# A minibinder against an RGS domain-containing protein

Our target is an RGS domain-containing protein from Percomorphaceae.

Target sequence: MYGFLKKSKTAVKDTMKIQETYETNPWGDSLETVLSQKSGRSAFRDFLKLEFCEENLEFWLACKEYRSFDCLEERTQIAASIYEEFIREGSPKQVNLDSYTRETIRQSLEEPGSSCFAMAERKIFILMENCSFPRFTETEPYKLFLNSISKQRDLKKKRMAMRIKSPVEDFKVNPLHLVSKD

Starting binder sequence: DIEELIRFLERLQEKLIEWARQLAQKKANGDGDDGDDDGEFIIEQIQQQLRKIDRAIKKLKKEA

Predicted structure:
Amino acid sequence: MYGFLKKSKTAVKDTMKIQETYETNPWGDSLETVLSQKSGRSAFRDFLKLEFCEENLEFWLACKEYRSFDCLEERTQIAASIYEEFIREGSPKQVNLDSYTRETIRQSLEEPGSSCFAMAERKIFILMENCSFPRFTETEPYKLFLNSISKQRDLKKKRMAMRIKSPVEDFKVNPLHLVSKD
Amino acid sequence: DIEELIRFLERLQEKLIEWARQLAQKKANGDGDDGDDDGEFIIEQIQQQLRKIDRAIKKLKKEA
């Protein structure tokens, strides 16, 4: 059934090889790259709305934000909010998690650790990466995103080439200002 | 355009159903570890998404 996903330790290695090959296309155009930039997140969110599964991204972003809190009081309040919005059966933006994952989170809500949602976060990312992302890569918004990244890399290469040609003059003219702006 | 949106959603359903069938067939053939939650998790998500899309299509056809 899920041969590439359900195999033992060897199958996990094979699955990672497939994902690594998929993620190492020439532009480094992975779901991670898209989600690391605001424009990518915005384009992918719009695509997921069209496919009726935008709650997956919203949940993933909430879990990412949750990990940034160090205070137990804040973590407890935020974890309860995430649970009530995304995880509880019948919640308004319910993401579909297996019973074990859902129950494990529910039991941790009174003293949630920083990794309270780590398993669910990973599962939702894998879902988006294997289901939604391949179709997103065929869309015009994704191609525009790739083009903008390529332009940013080309400008960075030109800037570095100019710095190599005349590094001393840049510092002589206004070294502190130019260095801070470069 | 409502009719274009309905066609888009119907094509999406077909793609999701086919992908779920391929995942289910791989499990039936013994290609995977029966204890691996990721594949079952993915099929359950596809089924939930299909239900949401079906409801949306029915509402759109009712308005058309």
């Amino acid at each position: 059934m899920y041969g590439f996903l359900k195999k033992s330790k060897t199958a996990v290695k094979d699955t990672m090889k497939i994902q690594e090959t998929y993620e190492t296309n020439p532009w480094g155009d992975s779901l991670e790259t898209v989600l690391s930039q605001k424009s990518g997140r915005s384009a992918f969110r719009d695509f997921l709305k069209l496919e009726f599964c935008e709650e997956n991204l919203e949940f993933w972003l909430a879990c990412k934000e949750y990990r940034s809190f160090d205070c137990l009081e804040e973590r407890t309040q935020i974890a309860a909010s995430i649970y009530e919005e995304f995880i509880r059966e019948g919640s308004p933006k319910q993401v579909n998690l297996d019973s074990y994952t859902r129950e494990t989170i529910r039991q941790s809500l009174e003293e949630p650790g920083s990794s309270c949602f780590a398993m669910a976060e990973r599962k939702i990312f894998i879902l988006m990466e294997n289901c939604s992302f391949p179709r997103f890569t065929e869309t015009e918004p994704y191609k525009l995103f790739l083009n903008s990244i390529s332009k940013q890399r080309d400008l960075k290469k030109k800037r570095m080439a100019m710095r190599i040609k005349s590094p001393v003059e840049d510092f002589k003219v206004n070294p502190l200002h130019l260095v801070s702006k470069d | 355009d409502i009719e274009e949106l309905i066609r888009f959603l119907e094509r999406l359903q077909e793609k999701l159903i086919e992908w779920a069938r391929q995942l289910a067939q791989k499990k039936a053939n013994g290609d995977g570890d029966d204890g691996d939650d990721d594949g079952e998790f993915i099929i359950e998500q596809i089924q939930q998404q299909l239900r949401k899309i079906d409801r949306a299509i029915k509402k759109l056809k009712k308005e058309a």

Every structure and binding outcome here is a computational prediction, and none comes from an assay.

## The binder's loop and first helix

We begin with D36S, and with this change in place the target is predicted to be engaged about as well as by the starting binder. Position 36 lies in the binder's loop, and neither aspartate nor serine keeps a steady contact with the target, although the pose shifts. The starting binder remains the template, the best design so far, on which we make each new mutant.

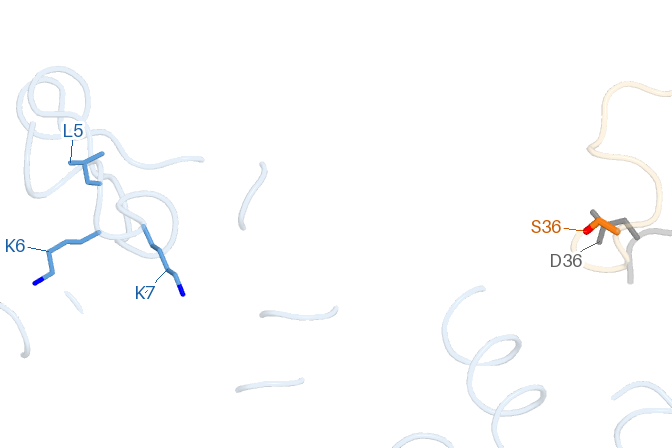
D36S with target L5, K6 and K7; in the close-ups, the old side chain is gray, the new one orange and the target's residues blue. Each close-up shows one of several predicted models, with close polar atoms joined by dashes; the description keeps to bonds found in a majority of the models.

With L16Y, in the first helix, the binder is expected to bind far worse. The leucine only grazes target C131 and R135, and with tyrosine there is no longer a convincing model of the complex. Perhaps a rigid ring is hard to fit here, but we have no new contacts to check that against.

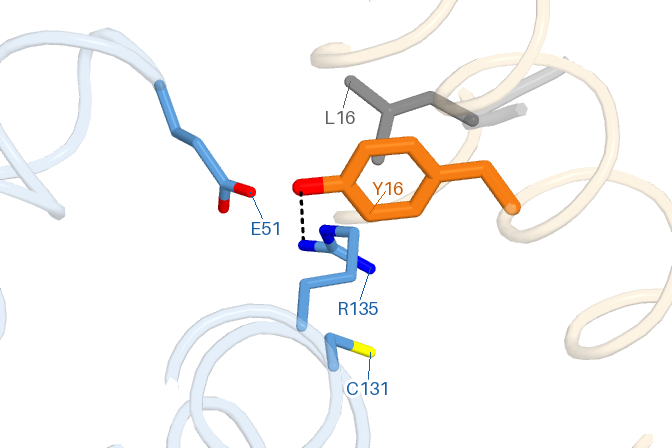
L16Y with target E51, C131 and R135.

L16R appears inconsequential for predicted binding. The arginine forms a salt bridge with target E51, but also sits near the positive charge of target R135. The pose shifts: binder L12 leaves target E51 and R135, binder W19 trades target N130 for R135, binder I42 meets target C131, and binder Q48 hydrogen-bonds to the backbone of target Q94. Gains and losses may simply cancel, and we keep the leucine.

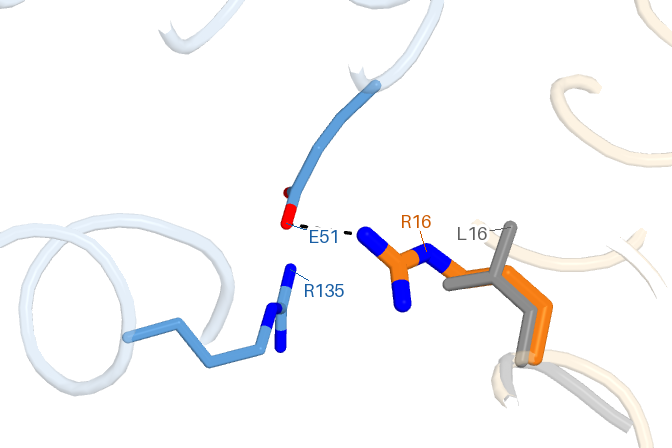
L16R with target E51 and R135, the old binder superimposed on the new pose.

The short version for D31S: no real difference in predicted binding. We are back in the binder's loop, where neither side chain has a lasting contact with the target. The pose moves, but this negative charge seems dispensable, and the template stays as it is.

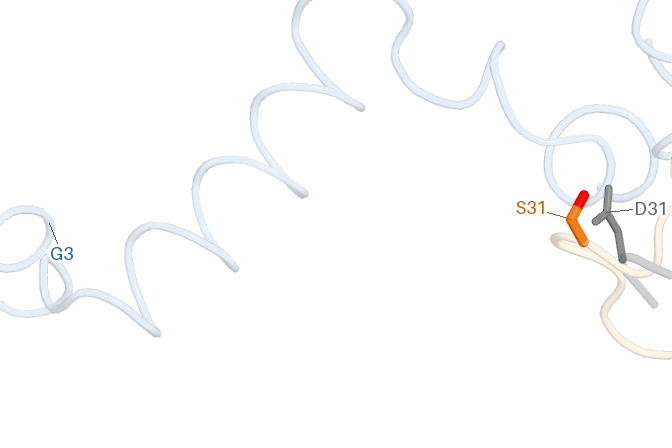
D31S with target G3.

## The binder's second helix at target F52

With K52M in place, the target is predicted to be engaged far worse than by the template. Binder K52 lies against target F52, hydrogen-bonds to its backbone and forms a salt bridge with target E55. With methionine, no reliable pose emerges. Methionine keeps a long, flexible chain but lacks the charged amino group, so we can infer that the polar tip of the lysine matters.

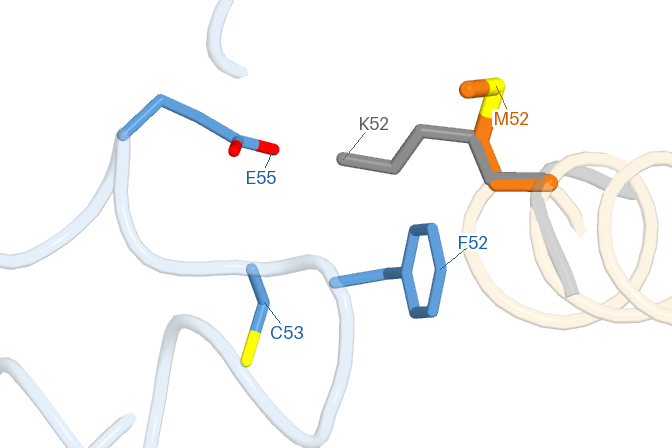
K52M, overlaid on the template's pose, with target F52, C53 and E55.

Next door, with I53L, the binder is expected to bind better. Both isomers pack against target F52, but the pose shifts, and binder Q49 gains a hydrogen bond to the backbone of target F52 while giving up its packing on target C53. Moving the side chain's branch outward may let the helix settle more favorably. This mutant becomes the template.

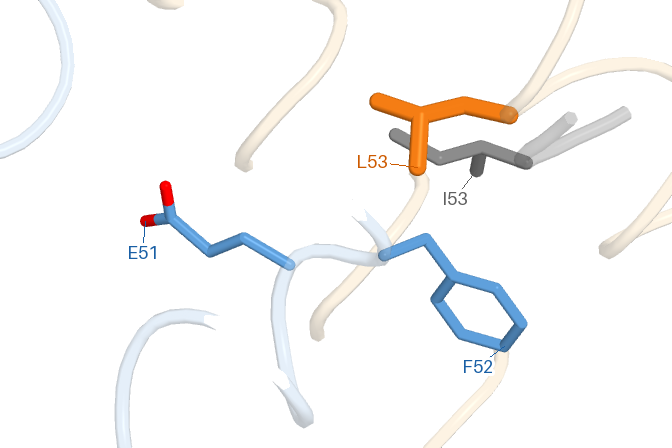
I53L with target E51 and F52.

## Along the target's surface from I126 to R135

I42F appears beneficial to modelled binding. In the current template, I42 of the binder's second helix rests on target N130. Phenylalanine keeps that contact and also reaches target I126 and L127, whose nonpolar side chains suit an aromatic ring. That broader packing seems to outweigh the loss of the salt bridge from binder D38 to target R122, and of binder F41's contact with target L97. We carry I42F forward.

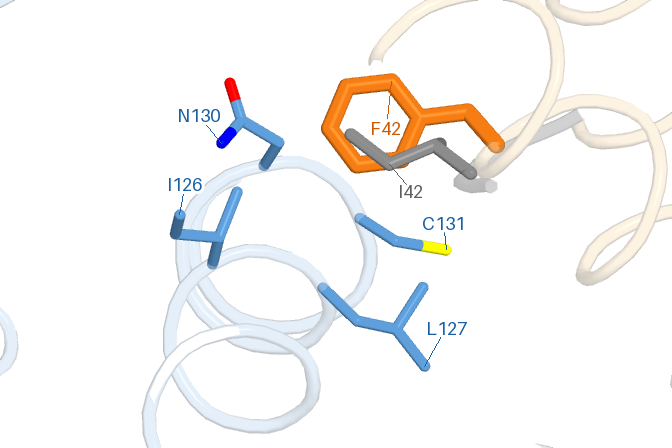
I42F with target I126, L127, N130 and C131.

In short, for L12E, the prediction is much worse binding. Binder L12, in the first helix, packs against target E51 and R135, and the glutamate mutant cannot be placed with confidence. You might imagine glutamate pairing with the arginine, but it would also approach another glutamate and remove a nonpolar surface. Either could account for the loss.

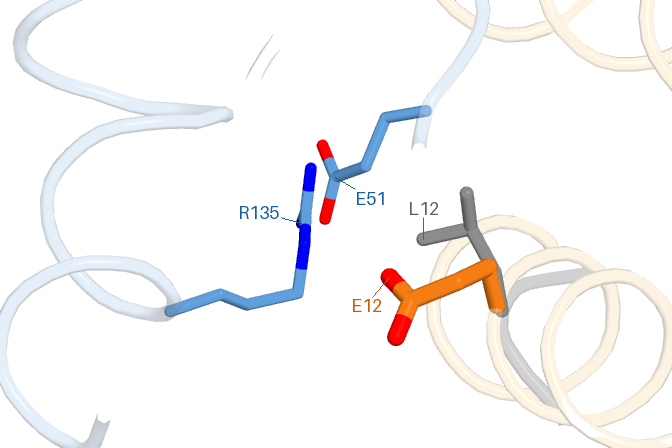
L12E, overlaid on the template's pose, with target E51 and R135.

With Q45F in place, the target is predicted to be engaged better than by the template. The glutamine, in the binder's second helix, packs on target N96 and L127 and hydrogen-bonds to the N96 backbone. Phenylalanine gives up that bond, keeps the packing and extends it to target C131, while binder F41 gains a backbone hydrogen bond with target N96. Either gain may contribute, and our template is now I42F/Q45F/I53L.

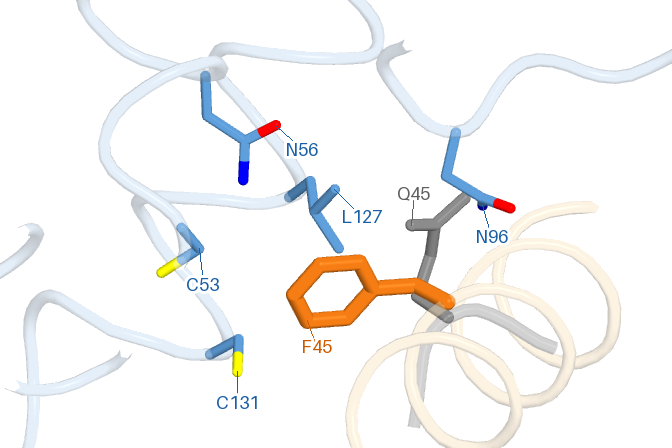
Q45F with target C53, N56, N96, L127 and C131.

## The binder's leucines at target E51 and F52

With L53A, the binder is expected to bind far worse. Leucine sits against the ring of target F52, which alanine hardly reaches, and a new contact between binder F45 and target C53 does not compensate. Taken with the isoleucine we started from, this suggests that both reach and shape count at position 53.

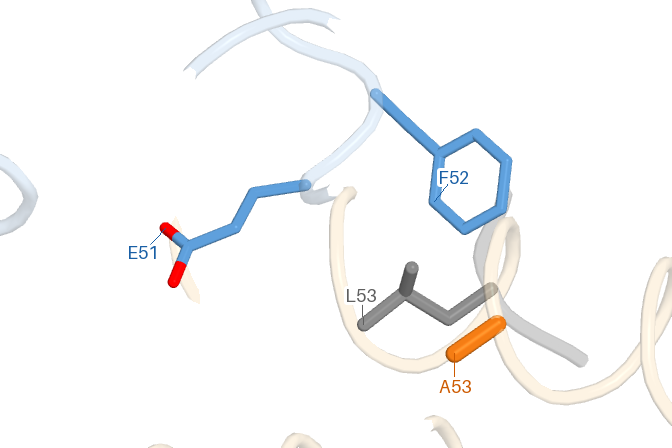
L53A with target E51 and F52.

L12V appears detrimental to predicted binding. Valine still packs on target E51 but loses the leucine's contact with target R135. The penalty is milder than with glutamate, which fits a position that prefers a nonpolar side chain long enough to span both neighbors. Remember that even charged residues have hydrocarbon stems to pack against. The leucine stays.

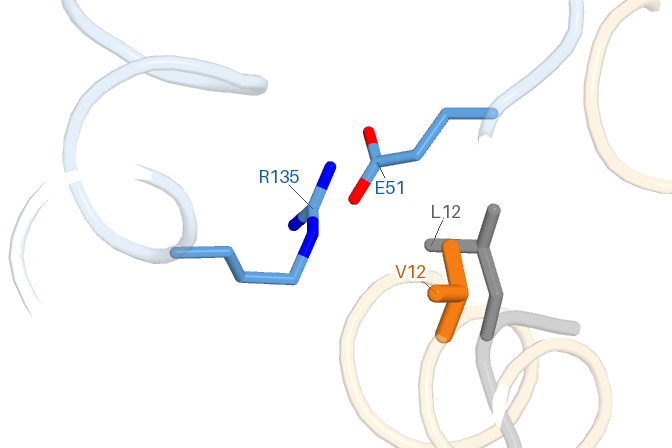
L12V with target E51 and R135.

## The binder's second helix across target N96 and L127

The short version for F41H: far worse predicted binding. Binder F41 packs against target N96, K123 and L127 and makes a backbone hydrogen bond with N96. With histidine, the binder finds no dependable placement. Histidine is also a flat ring, but smaller and more polar, so the hydrophobic face of phenylalanine is probably what this patch favors.

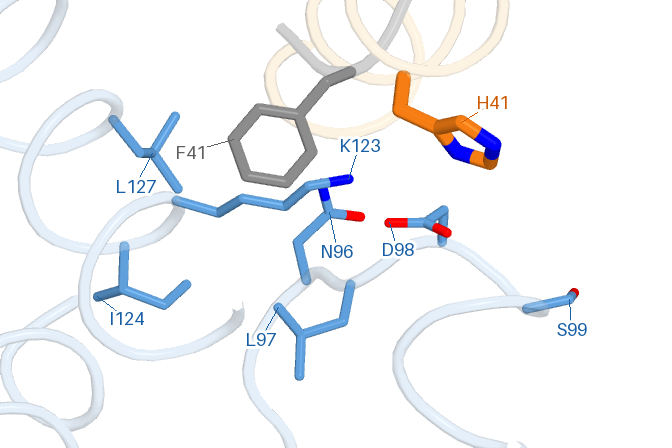
F41H, overlaid on the template's pose, with target residues including N96, L97, K123 and L127.

With F45S in place, the target is predicted to be engaged about as well as by the template. Serine loses target C131, but still packs on target N96 and L127 and adds a hydrogen bond to N96. Elsewhere, binder Q49 exchanges its bond to the target F52 backbone for packing on target C53, and binder K52 stops packing on target F52. A polar bond may stand in for the ring, though the contacts don't explain why glutamine, which also makes one, fares worse than phenylalanine. We keep F45.

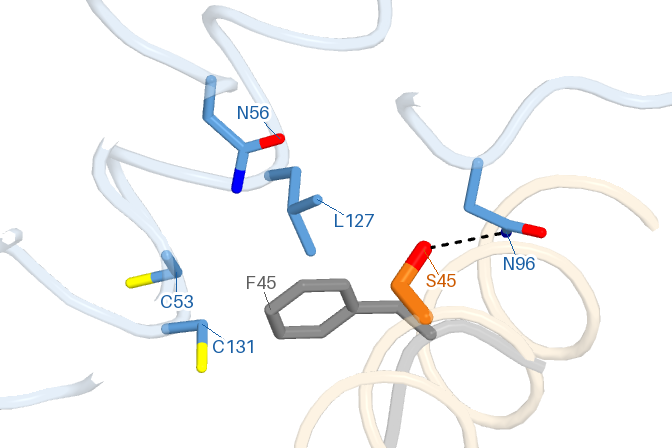
F45S with target C53, N56, N96, L127 and C131.

One turn along the helix, with Q48I, the binder is expected to bind about the same. In the template, binder Q48 hydrogen-bonds to target N96. Isoleucine only brushes that residue, and binder K52 again loses its packing on target F52. Neither interaction seems essential, and the template is unchanged.

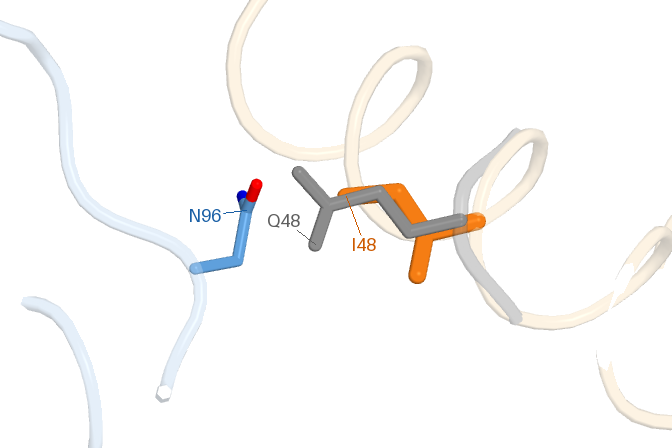
Q48I with target N96.

F45L appears strongly detrimental to modelled binding. Leucine keeps target N96 and L127, swaps target C131 for L97 and makes a backbone hydrogen bond with N96. But the pose shifts: binder F41 and E44 now lean on target D98, and binder Q48 bonds to the target L97 backbone. Binder F41 loses its bond with target N96 and its packing on L127, and binder K52 loses its bond to the target F52 backbone. Since the much smaller serine is tolerated, this rearrangement is a likelier cause than lost bulk.

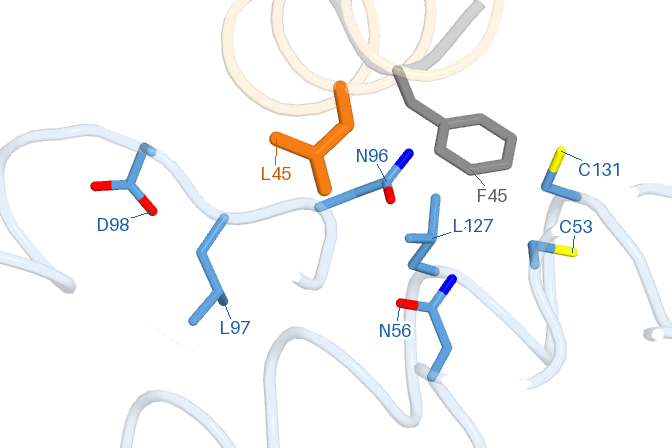
F45L with target residues including N96, L97, D98, L127 and C131.

For F42E, briefly, we predict much worse binding. Binder F42 covers target I126, L127 and N130, and with glutamate there is no trustworthy pose. A carboxylate is costly to strip of water, and this largely nonpolar patch presumably offers little in return.

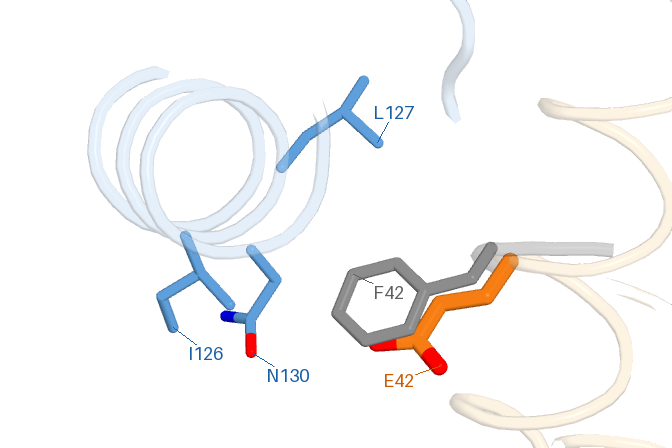
F42E, overlaid on the template's pose, with target I126, L127 and N130.

## The binder's second helix at target E51 and K123

With Q49V in place, the target is predicted to be engaged far worse than by the template. Binder Q49 hydrogen-bonds to the backbone of target E51 and F52. Valine, short and nonpolar, can make neither bond and scarcely meets E51, although binder F45 picks up target C53. Compare this with binder Q48: neighboring glutamines, both hydrogen-bonded, can apparently differ greatly in importance.

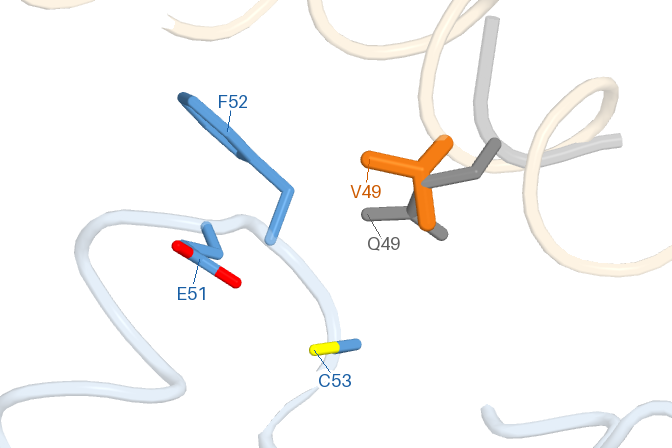
Q49V with target E51, F52 and C53.

With F41R, the binder is expected to bind far worse. Where phenylalanine lies against target N96, K123 and L127, arginine leaves us without a credible pose. Repulsion from target K123 may play a part, but histidine also fares badly, so losing the hydrophobic ring is the simpler shared explanation. The template keeps F41.

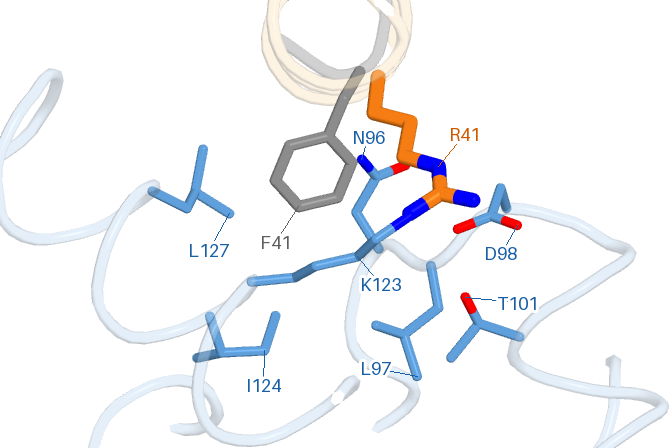
F41R, overlaid on the template's pose, with target residues including N96, D98, K123 and L127.

## The whole interface

The best design overall is I42F/Q45F/I53L, with a confidently modelled interface and far better predicted binding than the starting binder.

Final binder sequence: DIEELIRFLERLQEKLIEWARQLAQKKANGDGDDGDDDGEFFIEFIQQQLRKLDRAIKKLKKEA

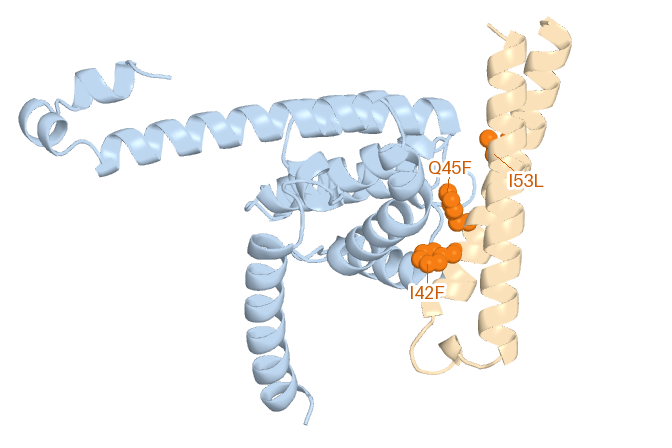
The final complex, with the target pale blue, the binder pale orange and the I42F/Q45F/I53L side chains as orange spheres.

So what does this target want from a binder? Around target L127, the predictions favor phenylalanine at binder positions 41 and 42. At binder position 45, phenylalanine and serine do about equally well, so size alone is a poor guide there.

Around target E51 and F52, they favor a binder with glutamine at 49 to bond to the backbone, lysine at 52 to do likewise and pair with target E55, and leucine at 53 to meet the ring. From the binder's first helix, they favor leucine at 12, spanning target E51 and R135. The binder tolerates serine at loop position 31 or 36, arginine at 16 and isoleucine at 48, without predicted gain.

And the predictions steer us away from polar or charged replacements at binder positions 12, 41 and 42, shorter side chains at 12 and 53, nonpolar replacements at 49 and 52, tyrosine at 16 and leucine at 45.